# Shaping an antibody interface against a STAS/SEC14 domain protein

The target is a STAS/SEC14 domain-containing protein from Alphaproteobacteria. Its site consists of two helical stretches and the loops that follow them, mixing nonpolar surface with acidic side chains.

Target sequence: MLSQLEIDTQDRLCIWRIGGETSLDALRVGYAQRFEHPDWAPDLMSMSVLTRLGLGAFTPDMAVQFADFVRQCDLDHGRTASRAAIVCGDEMARALLYYWEKKATQVLGRQERSFSTEADARQWLLTGKDSRVA

Starting antibody Fv: VH: QVQLVQSGAEVKKPGASVKVSCKAFGYTSTSFFLHWVRQAPGQGLEWVGWILFALGATRYAQKFQGRVTMTRDTSISTAYMELSRLRSDDTAVYYCARGSPQTDPRAFAYWGQGTMVTVSS VL: DIQMTQSPSSVSASVGDRVTIACQASQSINNHLNWYQQRPGKAPQLLIYKASTLQSGVPSRFSGSGSGTDFTLTINSLQPEDFATYYCQQIKDYPRTFGGGTKLEIK

This is the structural model for those sequences.
């Protein structure tokens, strides 16, 4: 699994780029590395950019376990950000991620939304305005 | 309050391995990084690496890559650092250390008492 | 690797003196610098993080300043418990690296 973390200190965004075959443990490790990043802060909004992410072995139960792990990490580190975005250009994967938006919002207590482009996700993260078709 | 307690001093011969333990008390976090830092007698501090305690993922300084292994046993809240193919210049006090979520998780607010490892013929 | 150079390597001072310890990084580390105090036979203790933020419980006579490559730890009105070795640490990049230390000795 390709996993790369970047913090945009000007826009105050935590950007996580994920690609290839994935597993629950790989996602957990990749997520948790933000807390070792020198620029991490609890109020950073999050963007997860999915690039050819292999979801074939990833089950709904694994998605719930990942959301629970994220929730516990955010509580442990005092995360206060209200929005997180998932960027995925693959139309089929985005359809599956639509159900994630609903479930993750319930589990994490913040808005989770998916977008086809980084530009649309960034606009929503910074402003709260959704430019995905009105 | 987090407290880190390490295993006792070790004397080893060159070529042997040593395994140092670090037990955490007061820990409740699932996403903390436990760091290892060493200090040769009369010398400064040198970062060895970290282990993400709950998941076992590790990162090592290049100089130790291939000789160091960090592991943990979550059932007893204990981390381990094993250094193989010991040389006399591995003689040092080995510390475990971690940050505090209340201040900065990357600044080492908590340190173990240290474990002296002596490598001599 | 980012090299951290401390100066002086040792300094002799009296109780009540003001002491300044310098730390220089081989490349910019922004404010990602920590300071530690180590008393003989003891583990290091965190004094300052993010270049200038005092750790909880650290006396106000300690202060840190700087950003980029040049950093300073200042101790005003030295006390007997301040005679120790001081280390800076950068956390901008891996491996995390420390300065060589500054030993503060009683005159």
């Amino acid at each position: 699994m390709l996993s790369q973390l970047e913090i945009d200190t000007q826009d105050r965004l935590c950007i996580w780029r994920i690609g290839g075959e994935t597993s629950l443990d790989a996602l957990r490790v990749g997520y948790a590395q933000r807390f070792e990043h020198p620029d991490w802060a609890p109020d950073l909004m999050s963007m997860s950019v999915l690039t050819r992410l292999g979801l074939g072995a990833f089950t709904p139960d694994m998605a719930v376990q990942f959301a629970d792990f994220v929730r516990q990490c955010d509580l442990d580190h005092g995360r206060t950000a209200s929005r997180a975005a998932i960027v995925c250009g693959d139309e089929m994967a985005r359809a599956l991620l639509y159900y994630w938006e609903k479930k993750a919002t319930q589990v994490l207590g913040r808005q989770e939304r998916s977008f086809s482009t980084e530009a649309d996700a960034r606009q929503w993260l910074l402003t709260g305005k959704d430019s995905r078709v009105a | 309050q987090v407290q880190l307690v390490q295993s006792g001093a070790e004397v080893k011969k060159p070529g042997a391995s040593v395994k140092v333990s670090c037990k955490a008390f007061g820990y409740t976090s699932t996403s903390f990084f436990l760091h290892w830092v060493r200090q040769a007698p009369g010398q400064g501090l040198e970062w060895v690496g970290w282990i993400l305690f709950a998941l076992g993922a590790t990162r090592y300084a290049q100089k130790f890559q291939g000789r160091v292994t960090m592991t943990r046993d979550t059932s007893i809240s204990t981390a381990y650092m094993e250094l193989s193919r010991l040389r006399s210049d591995d003689t040092a006090v080995y510390y475990c250390a971690r940050g505090s979520p209340q201040t900065d998780p990357r600044a080492f607010a908590y340190w173990g008492q240290g474990t002296m490892v002596t490598v001599s013929s | 690797d980012i090299q951290m150079t401390q100066s002086p390597s040792s300094v002799s001072a009296s109780v009540g003196d003001r002491v300044t310890i310098a730390c220089q990084a081989s490349q910019s580390i922004n404010n990602h610098l920590n300071w530690y105090q180590q008393r003989p036979g003891k583990a290091p203790q965190l004094l300052i993080y993010k270049a200038s933020t005092l750790q909880s419980g650290v006396p106000s006579r300690f202060s840190g300043s700087g950003s980029g490559t040049d950093f300073t730890l200042t101790i005003n009105s030295l006390q007997p418990e301040d005679f120790a070795t001081y280390y800076c640490q950068q956390i901008k990049d891996y491996p995390r690296t420390f300065g060589g230390g500054t030993k503060l000795e009683i005159k």

All structures and outcomes here are computed, so each change in binding is a prediction rather than a measurement. Residues are numbered sequentially along each chain.

At the start, CDR-H1 lies against the target helix bearing Cys73, Asp76 and His77, while CDR-H2 covers target Val29, Ala32 and Phe69. CDR-H3 and the light chain gather around target Glu36 to Asp39. Each round mutates the incumbent, the best design so far, and is judged against it.

## CDR-H1 and the helix around target Asp76

Round 1 changes heavy-chain Ser29 to Val, and predicted binding is weaker. Serine hydrogen-bonds to target Asp76, which a valine side chain cannot do. That bond may matter in the starting design, but the mutant cannot be placed reliably enough to tell.

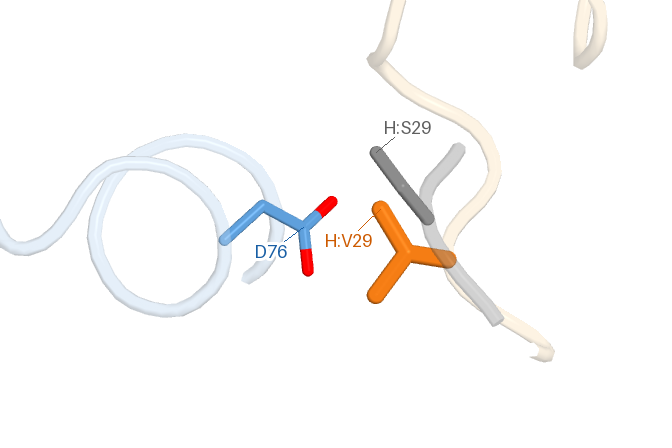
Heavy-chain Ser29 to Val beside target Asp76, with the old side chain in gray, the new one in orange and the target in blue. Each close-up shows one of several predicted models, with close polar atoms joined by dashes; the text follows the consensus of the predictions, so the two can differ.

In round 2, heavy-chain Ser31 to Thr is predicted to strengthen binding. Serine rests on target Cys73 and hydrogen-bonds to His77. Threonine keeps both contacts, reaches Phe69, and bonds to Asp76 and His77 through side chain and backbone alike. Its extra methyl group probably fills nonpolar space while the hydroxyl stays available. Thr31 joins the incumbent.

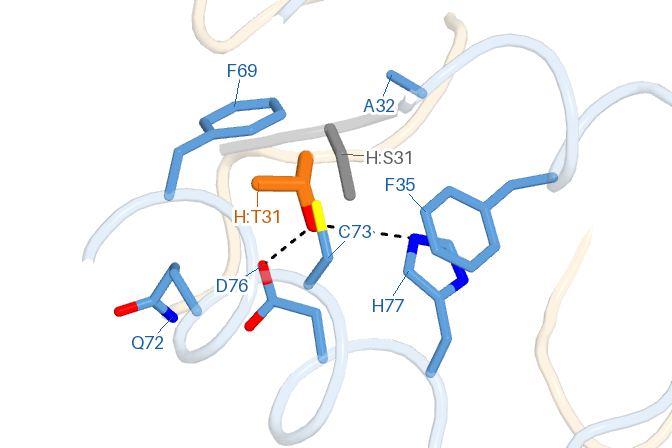
Heavy-chain Ser31 to Thr among target Phe69, Cys73, Asp76 and His77.

Round 3 combines heavy-chain Thr31 to Leu with heavy-chain His35 to Trp, and predicted affinity is far lower. Leucine lacks the hydroxyl that serves target Asp76 and His77, and tryptophan is much bulkier than the histidine that bonds to target Glu36. No trustworthy model of the complex emerges, and either mutation could be responsible.

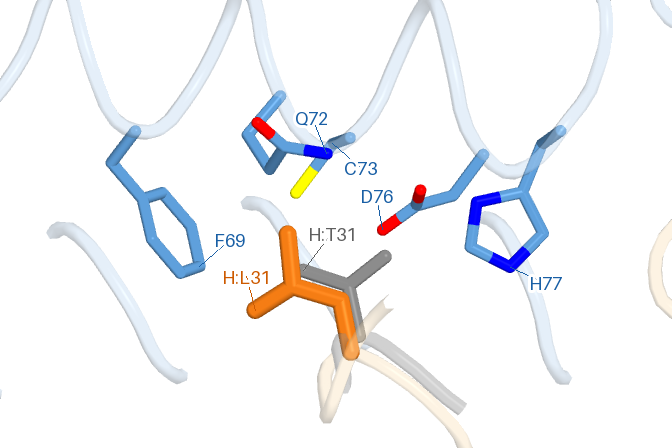
Heavy-chain Thr31 to Leu with target Phe69, Cys73, Asp76 and His77.

## The surroundings of target Glu36

With heavy-chain Trp50 to Ser in CDR-H2, the round 4 design is predicted to bind much more weakly. The tryptophan only grazes target Glu36, and the mutant's placement is uncertain, so contacts do not explain the loss. The large ring may support neighbouring antibody loops.

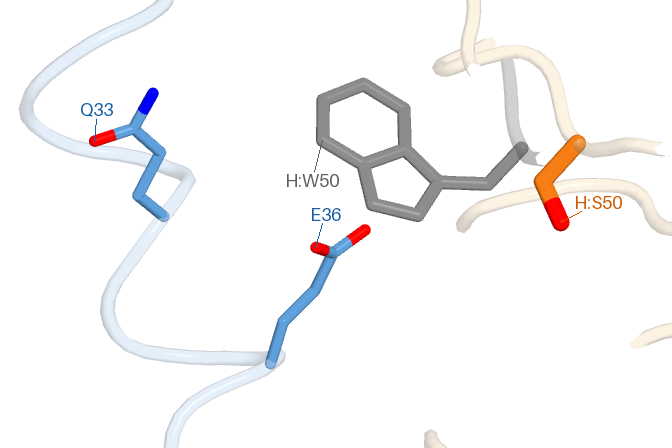
Heavy-chain Trp50 to Ser near target Gln33 and Glu36.

Round 5 takes light-chain Arg96 to His in CDR-L3, which is expected to hurt binding badly. Arginine forms a salt bridge with target Glu36 and a hydrogen bond to its backbone. Histidine, shorter and mostly uncharged, hardly reaches that residue, which likely accounts for the drop.

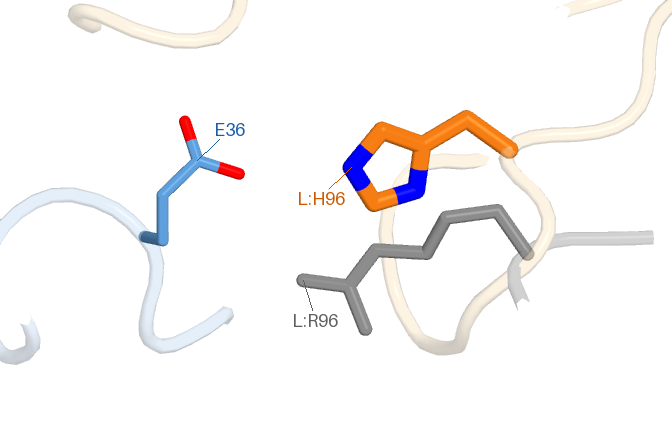
Light-chain Arg96 to His opposite target Glu36.

## The heavy-chain loops, from target Asp76 to Trp40

Round 6 pairs heavy-chain Ser29 to Ile with heavy-chain Asp104 to Tyr, and predicted affinity is higher. Isoleucine gives up serine's contacts with target Asp76. In CDR-H3, however, an aspartate with no stable partner becomes a tyrosine lying against target Trp40 and Pro42, both good surfaces for an aromatic ring. This round cannot separate the two mutations, and both are carried forward.

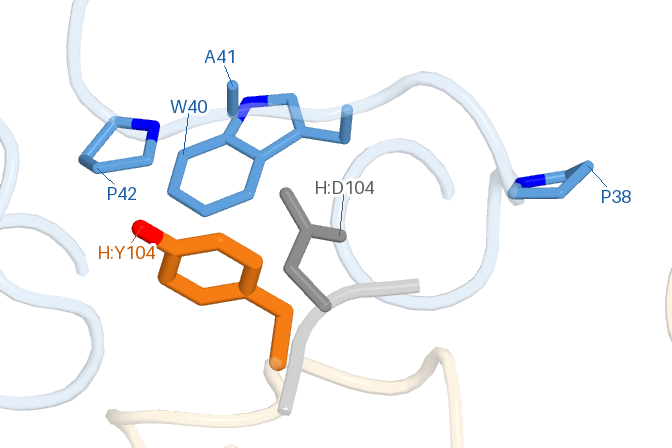
Heavy-chain Asp104 to Tyr near target Pro38, Trp40 and Pro42.

Round 7 returns heavy-chain Thr31 to Ser and heavy-chain Tyr104 to Asp. Predicted binding is much weaker. Serine loses target Phe69 and part of the hydrogen bonding to Asp76 and His77, while aspartate leaves Trp40 and Pro42. Heavy-chain Arg106 gains bonds to the backbone of target His37 and Pro38, apparently too little to compensate.

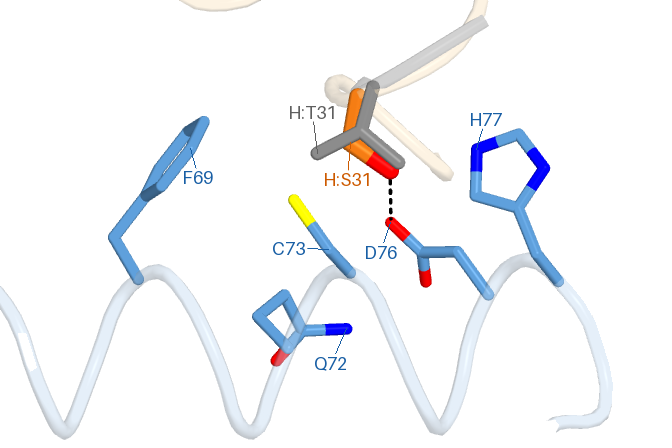
Heavy-chain Thr31 to Ser beside target Phe69, Cys73, Asp76 and His77.

Heavy-chain Tyr104 to Asp, made alone in round 8, is predicted to weaken binding. The packing against target Trp40 and Pro42 disappears again, although heavy-chain Pro105 and Arg106 pick up nearby contacts. This isolates a benefit of Tyr104, and the larger loss in round 7 suggests that Thr31 contributes too.

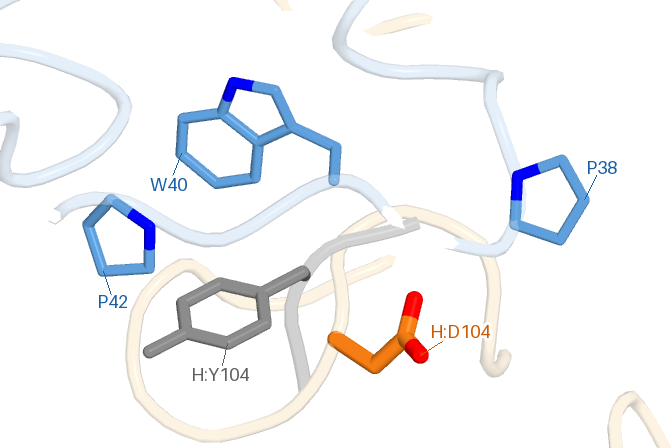
Heavy-chain Tyr104 to Asp with target Pro38, Trp40 and Pro42.

Round 9 introduces heavy-chain Thr30 to Phe and heavy-chain Leu55 to Phe, and predicted affinity is much lower. Neither ring finds a new partner: Phe30 only brushes target Asp76, and Phe55 covers target Arg28, Val29 and Phe69 as leucine does. Meanwhile, heavy-chain Thr31 loses a bond to target Asp76, and heavy-chain Phe32 and Tyr104 lose packing. Added bulk at either position may disturb the wider fit.

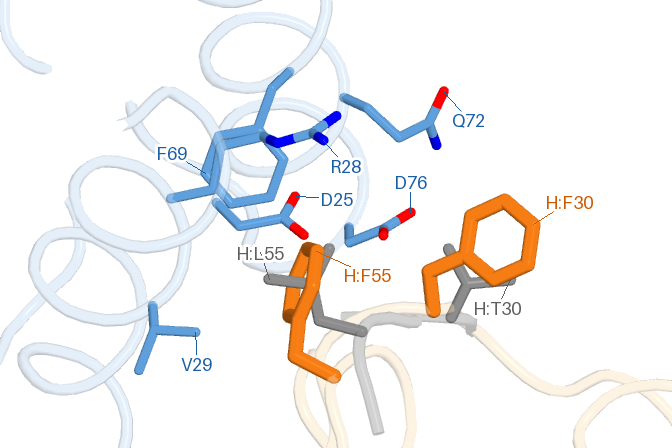
Heavy-chain Leu55 to Phe and Thr30 to Phe with target Arg28, Val29, Phe69 and Asp76.

Round 10 makes heavy-chain Ile29 to Val and heavy-chain Arg106 to Pro, and the design is predicted to bind more tightly. In the incumbent, neither old residue holds a lasting contact. Valine now rests against target Asp76, and proline against target Glu36 and Pro38, perhaps also stiffening CDR-H3. Both are kept, with their separate contributions unknown. Val29, unfavourable alone in round 1, is thus at least tolerated in this new setting.

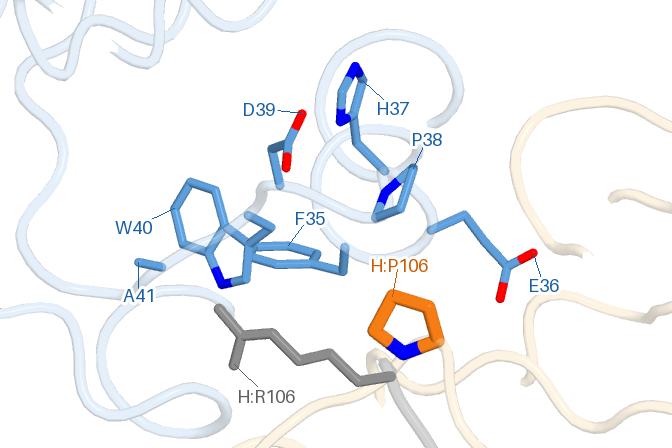
Heavy-chain Arg106 to Pro beside the target segment containing Glu36 and Pro38.

In round 11, heavy-chain Phe33 to Asn together with heavy-chain Pro106 to His is expected to hurt binding. Both new residues hydrogen-bond to target Glu36, histidine through the backbone there and at Phe35. However, the phenylalanine's packing on target Ala32 and Gln33 is lost, as is the proline's on Pro38. New hydrogen bonds must compete with water and may not repay the lost packing.

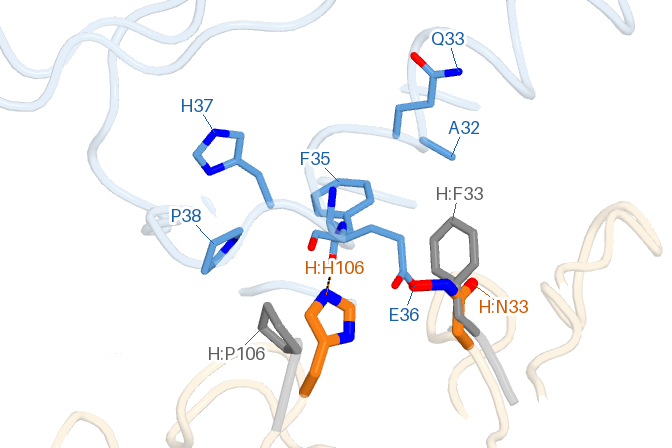
Heavy-chain Pro106 to His and Phe33 to Asn with target Ala32, Gln33, Glu36 and Pro38.

Round 12 changes heavy-chain Pro105 to Trp, and predicted binding is far weaker. Proline sits against target Trp40, whereas tryptophan meets Pro38 instead, and heavy-chain Pro101 loses touch with target His77. Replacing a compact, rigid residue with a large one probably reshapes CDR-H3.

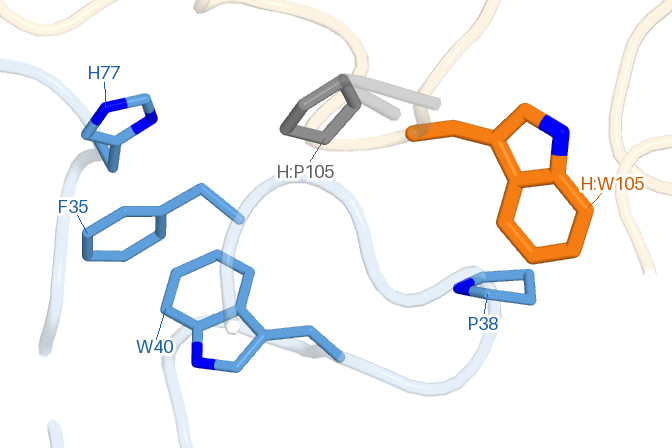
Heavy-chain Pro105 to Trp among target Phe35, Pro38, Trp40 and His77.

## The rim and centre of the site

Light-chain Asn31 to Ser, in round 13, leaves predicted affinity about the same. This CDR-L1 asparagine only skims target Asp39, and serine makes no lasting contact, so there seems little to lose. The incumbent keeps asparagine.

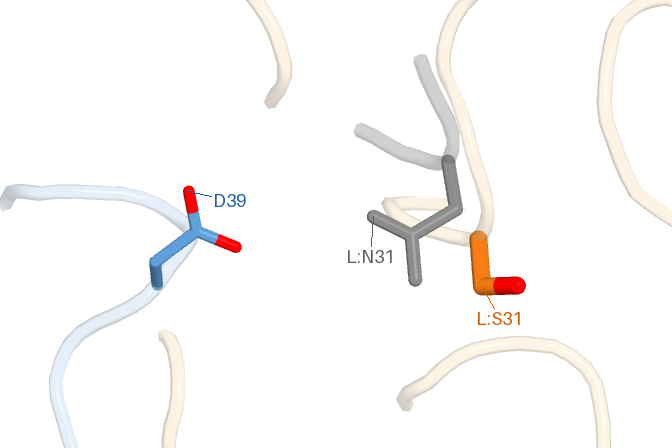
Light-chain Asn31 to Ser near target Asp39.

Round 14 tries heavy-chain Thr30 to Asn, with essentially unchanged predicted binding. Position 30 loses its backbone hydrogen bond to target Asp76, and heavy-chain Thr31 loses a bond to target His77. New contacts from heavy-chain Gln102 to target Leu75 and Gly78 may offset this. The mutation is not kept.

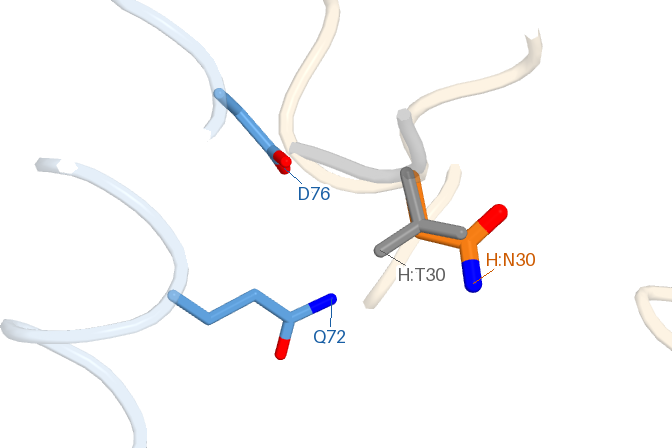
Heavy-chain Thr30 to Asn beside target Gln72 and Asp76.

In round 15, heavy-chain Leu52 to His is expected neither to help nor to hurt. This CDR-H2 position trades target Ala32 for Phe69. Heavy-chain Thr31 loses contacts with target Phe69 and His77, while heavy-chain Gln102 gains bonds to the backbone of target Leu75 and Asp76. The exchange appears even, and Leu52 stays.

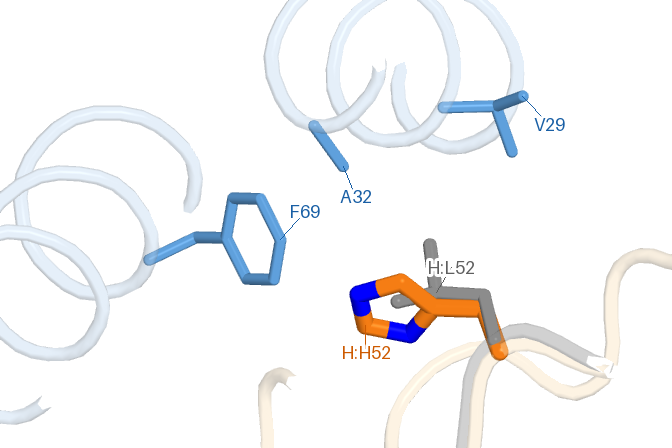
Heavy-chain Leu52 to His among target Val29, Ala32 and Phe69.

Round 16 changes light-chain Arg96 to Ile, and predicted affinity is lower. Isoleucine replaces neither the salt bridge nor the backbone hydrogen bond with target Glu36. Together with round 5, this suggests that the position needs arginine's reach and positive charge.

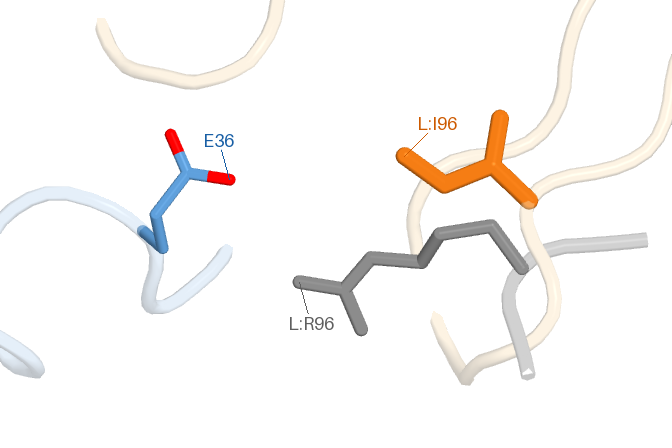
Light-chain Arg96 to Ile opposite target Glu36.

Round 17 joins heavy-chain Thr31 to Leu with heavy-chain Leu55 to Glu, a pair predicted to weaken binding greatly. Leu31 still lies against target Phe69 and Cys73 but makes none of threonine's hydrogen bonds. Glu55 loses target Phe69 and brings a negative charge close to target Asp25. Both are plausible penalties, and their shares cannot be separated.

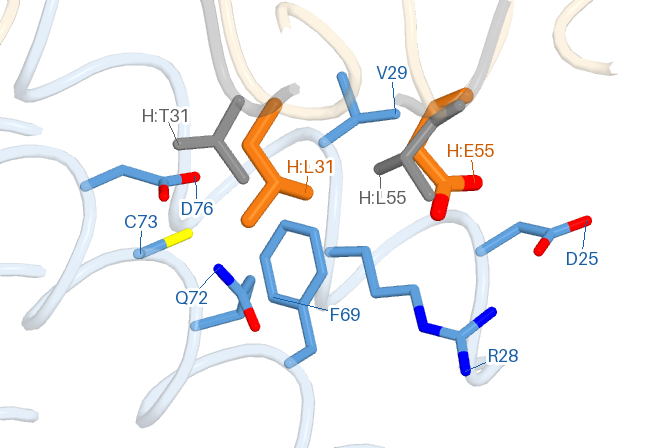
Heavy-chain Thr31 to Leu and Leu55 to Glu with target Asp25, Phe69, Cys73, Asp76 and His77.

## The interface as a whole

The best design is the incumbent from round 10, predicted to bind far more tightly than the start, with a confidently modelled interface. It carries heavy-chain Ser29 to Val, Ser31 to Thr, Asp104 to Tyr and Arg106 to Pro.

Final antibody Fv: VH: QVQLVQSGAEVKKPGASVKVSCKAFGYTVTTFFLHWVRQAPGQGLEWVGWILFALGATRYAQKFQGRVTMTRDTSISTAYMELSRLRSDDTAVYYCARGSPQTYPPAFAYWGQGTMVTVSS VL: DIQMTQSPSSVSASVGDRVTIACQASQSINNHLNWYQQRPGKAPQLLIYKASTLQSGVPSRFSGSGSGTDFTLTINSLQPEDFATYYCQQIKDYPRTFGGGTKLEIK

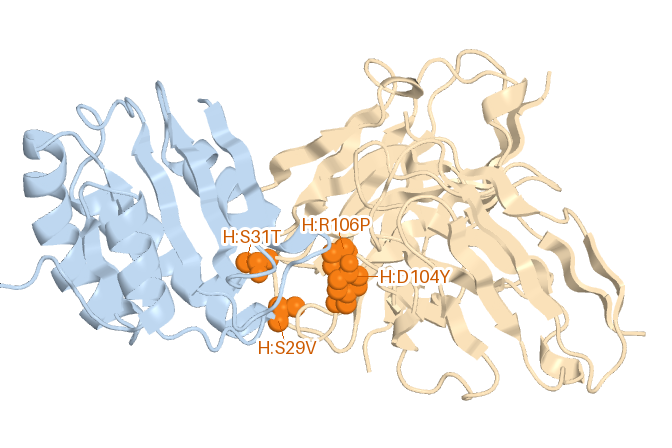
The final complex, with the target in pale blue, the antibody in pale orange and side chains that differ from the start as orange spheres.

On the helix bearing target Asp76 and His77, the predictions favor a small side chain that both packs and hydrogen-bonds, as heavy-chain Thr31 does. At target Glu36, they favor the long, positive light-chain Arg96, accompanied by hydrogen bonds from heavy-chain His35 and light-chain Tyr94.

Along the target's Pro38 to Trp40 loop, they favor aromatic Tyr104 and compact Pro105 in the heavy chain. Heavy-chain Pro106 and Val29 are supported only as a pair. Nonpolar heavy-chain Phe33 and Leu55 cover the patch around target Val29, Ala32 and Phe69 and look worth keeping, though that evidence also comes from paired mutations.

The predictions argue against shrinking heavy-chain Trp50, despite its scant target contact. They also suggest avoiding extra bulk where a residue already fits, negative charge near target Asp25, and trading established packing for new hydrogen bonds.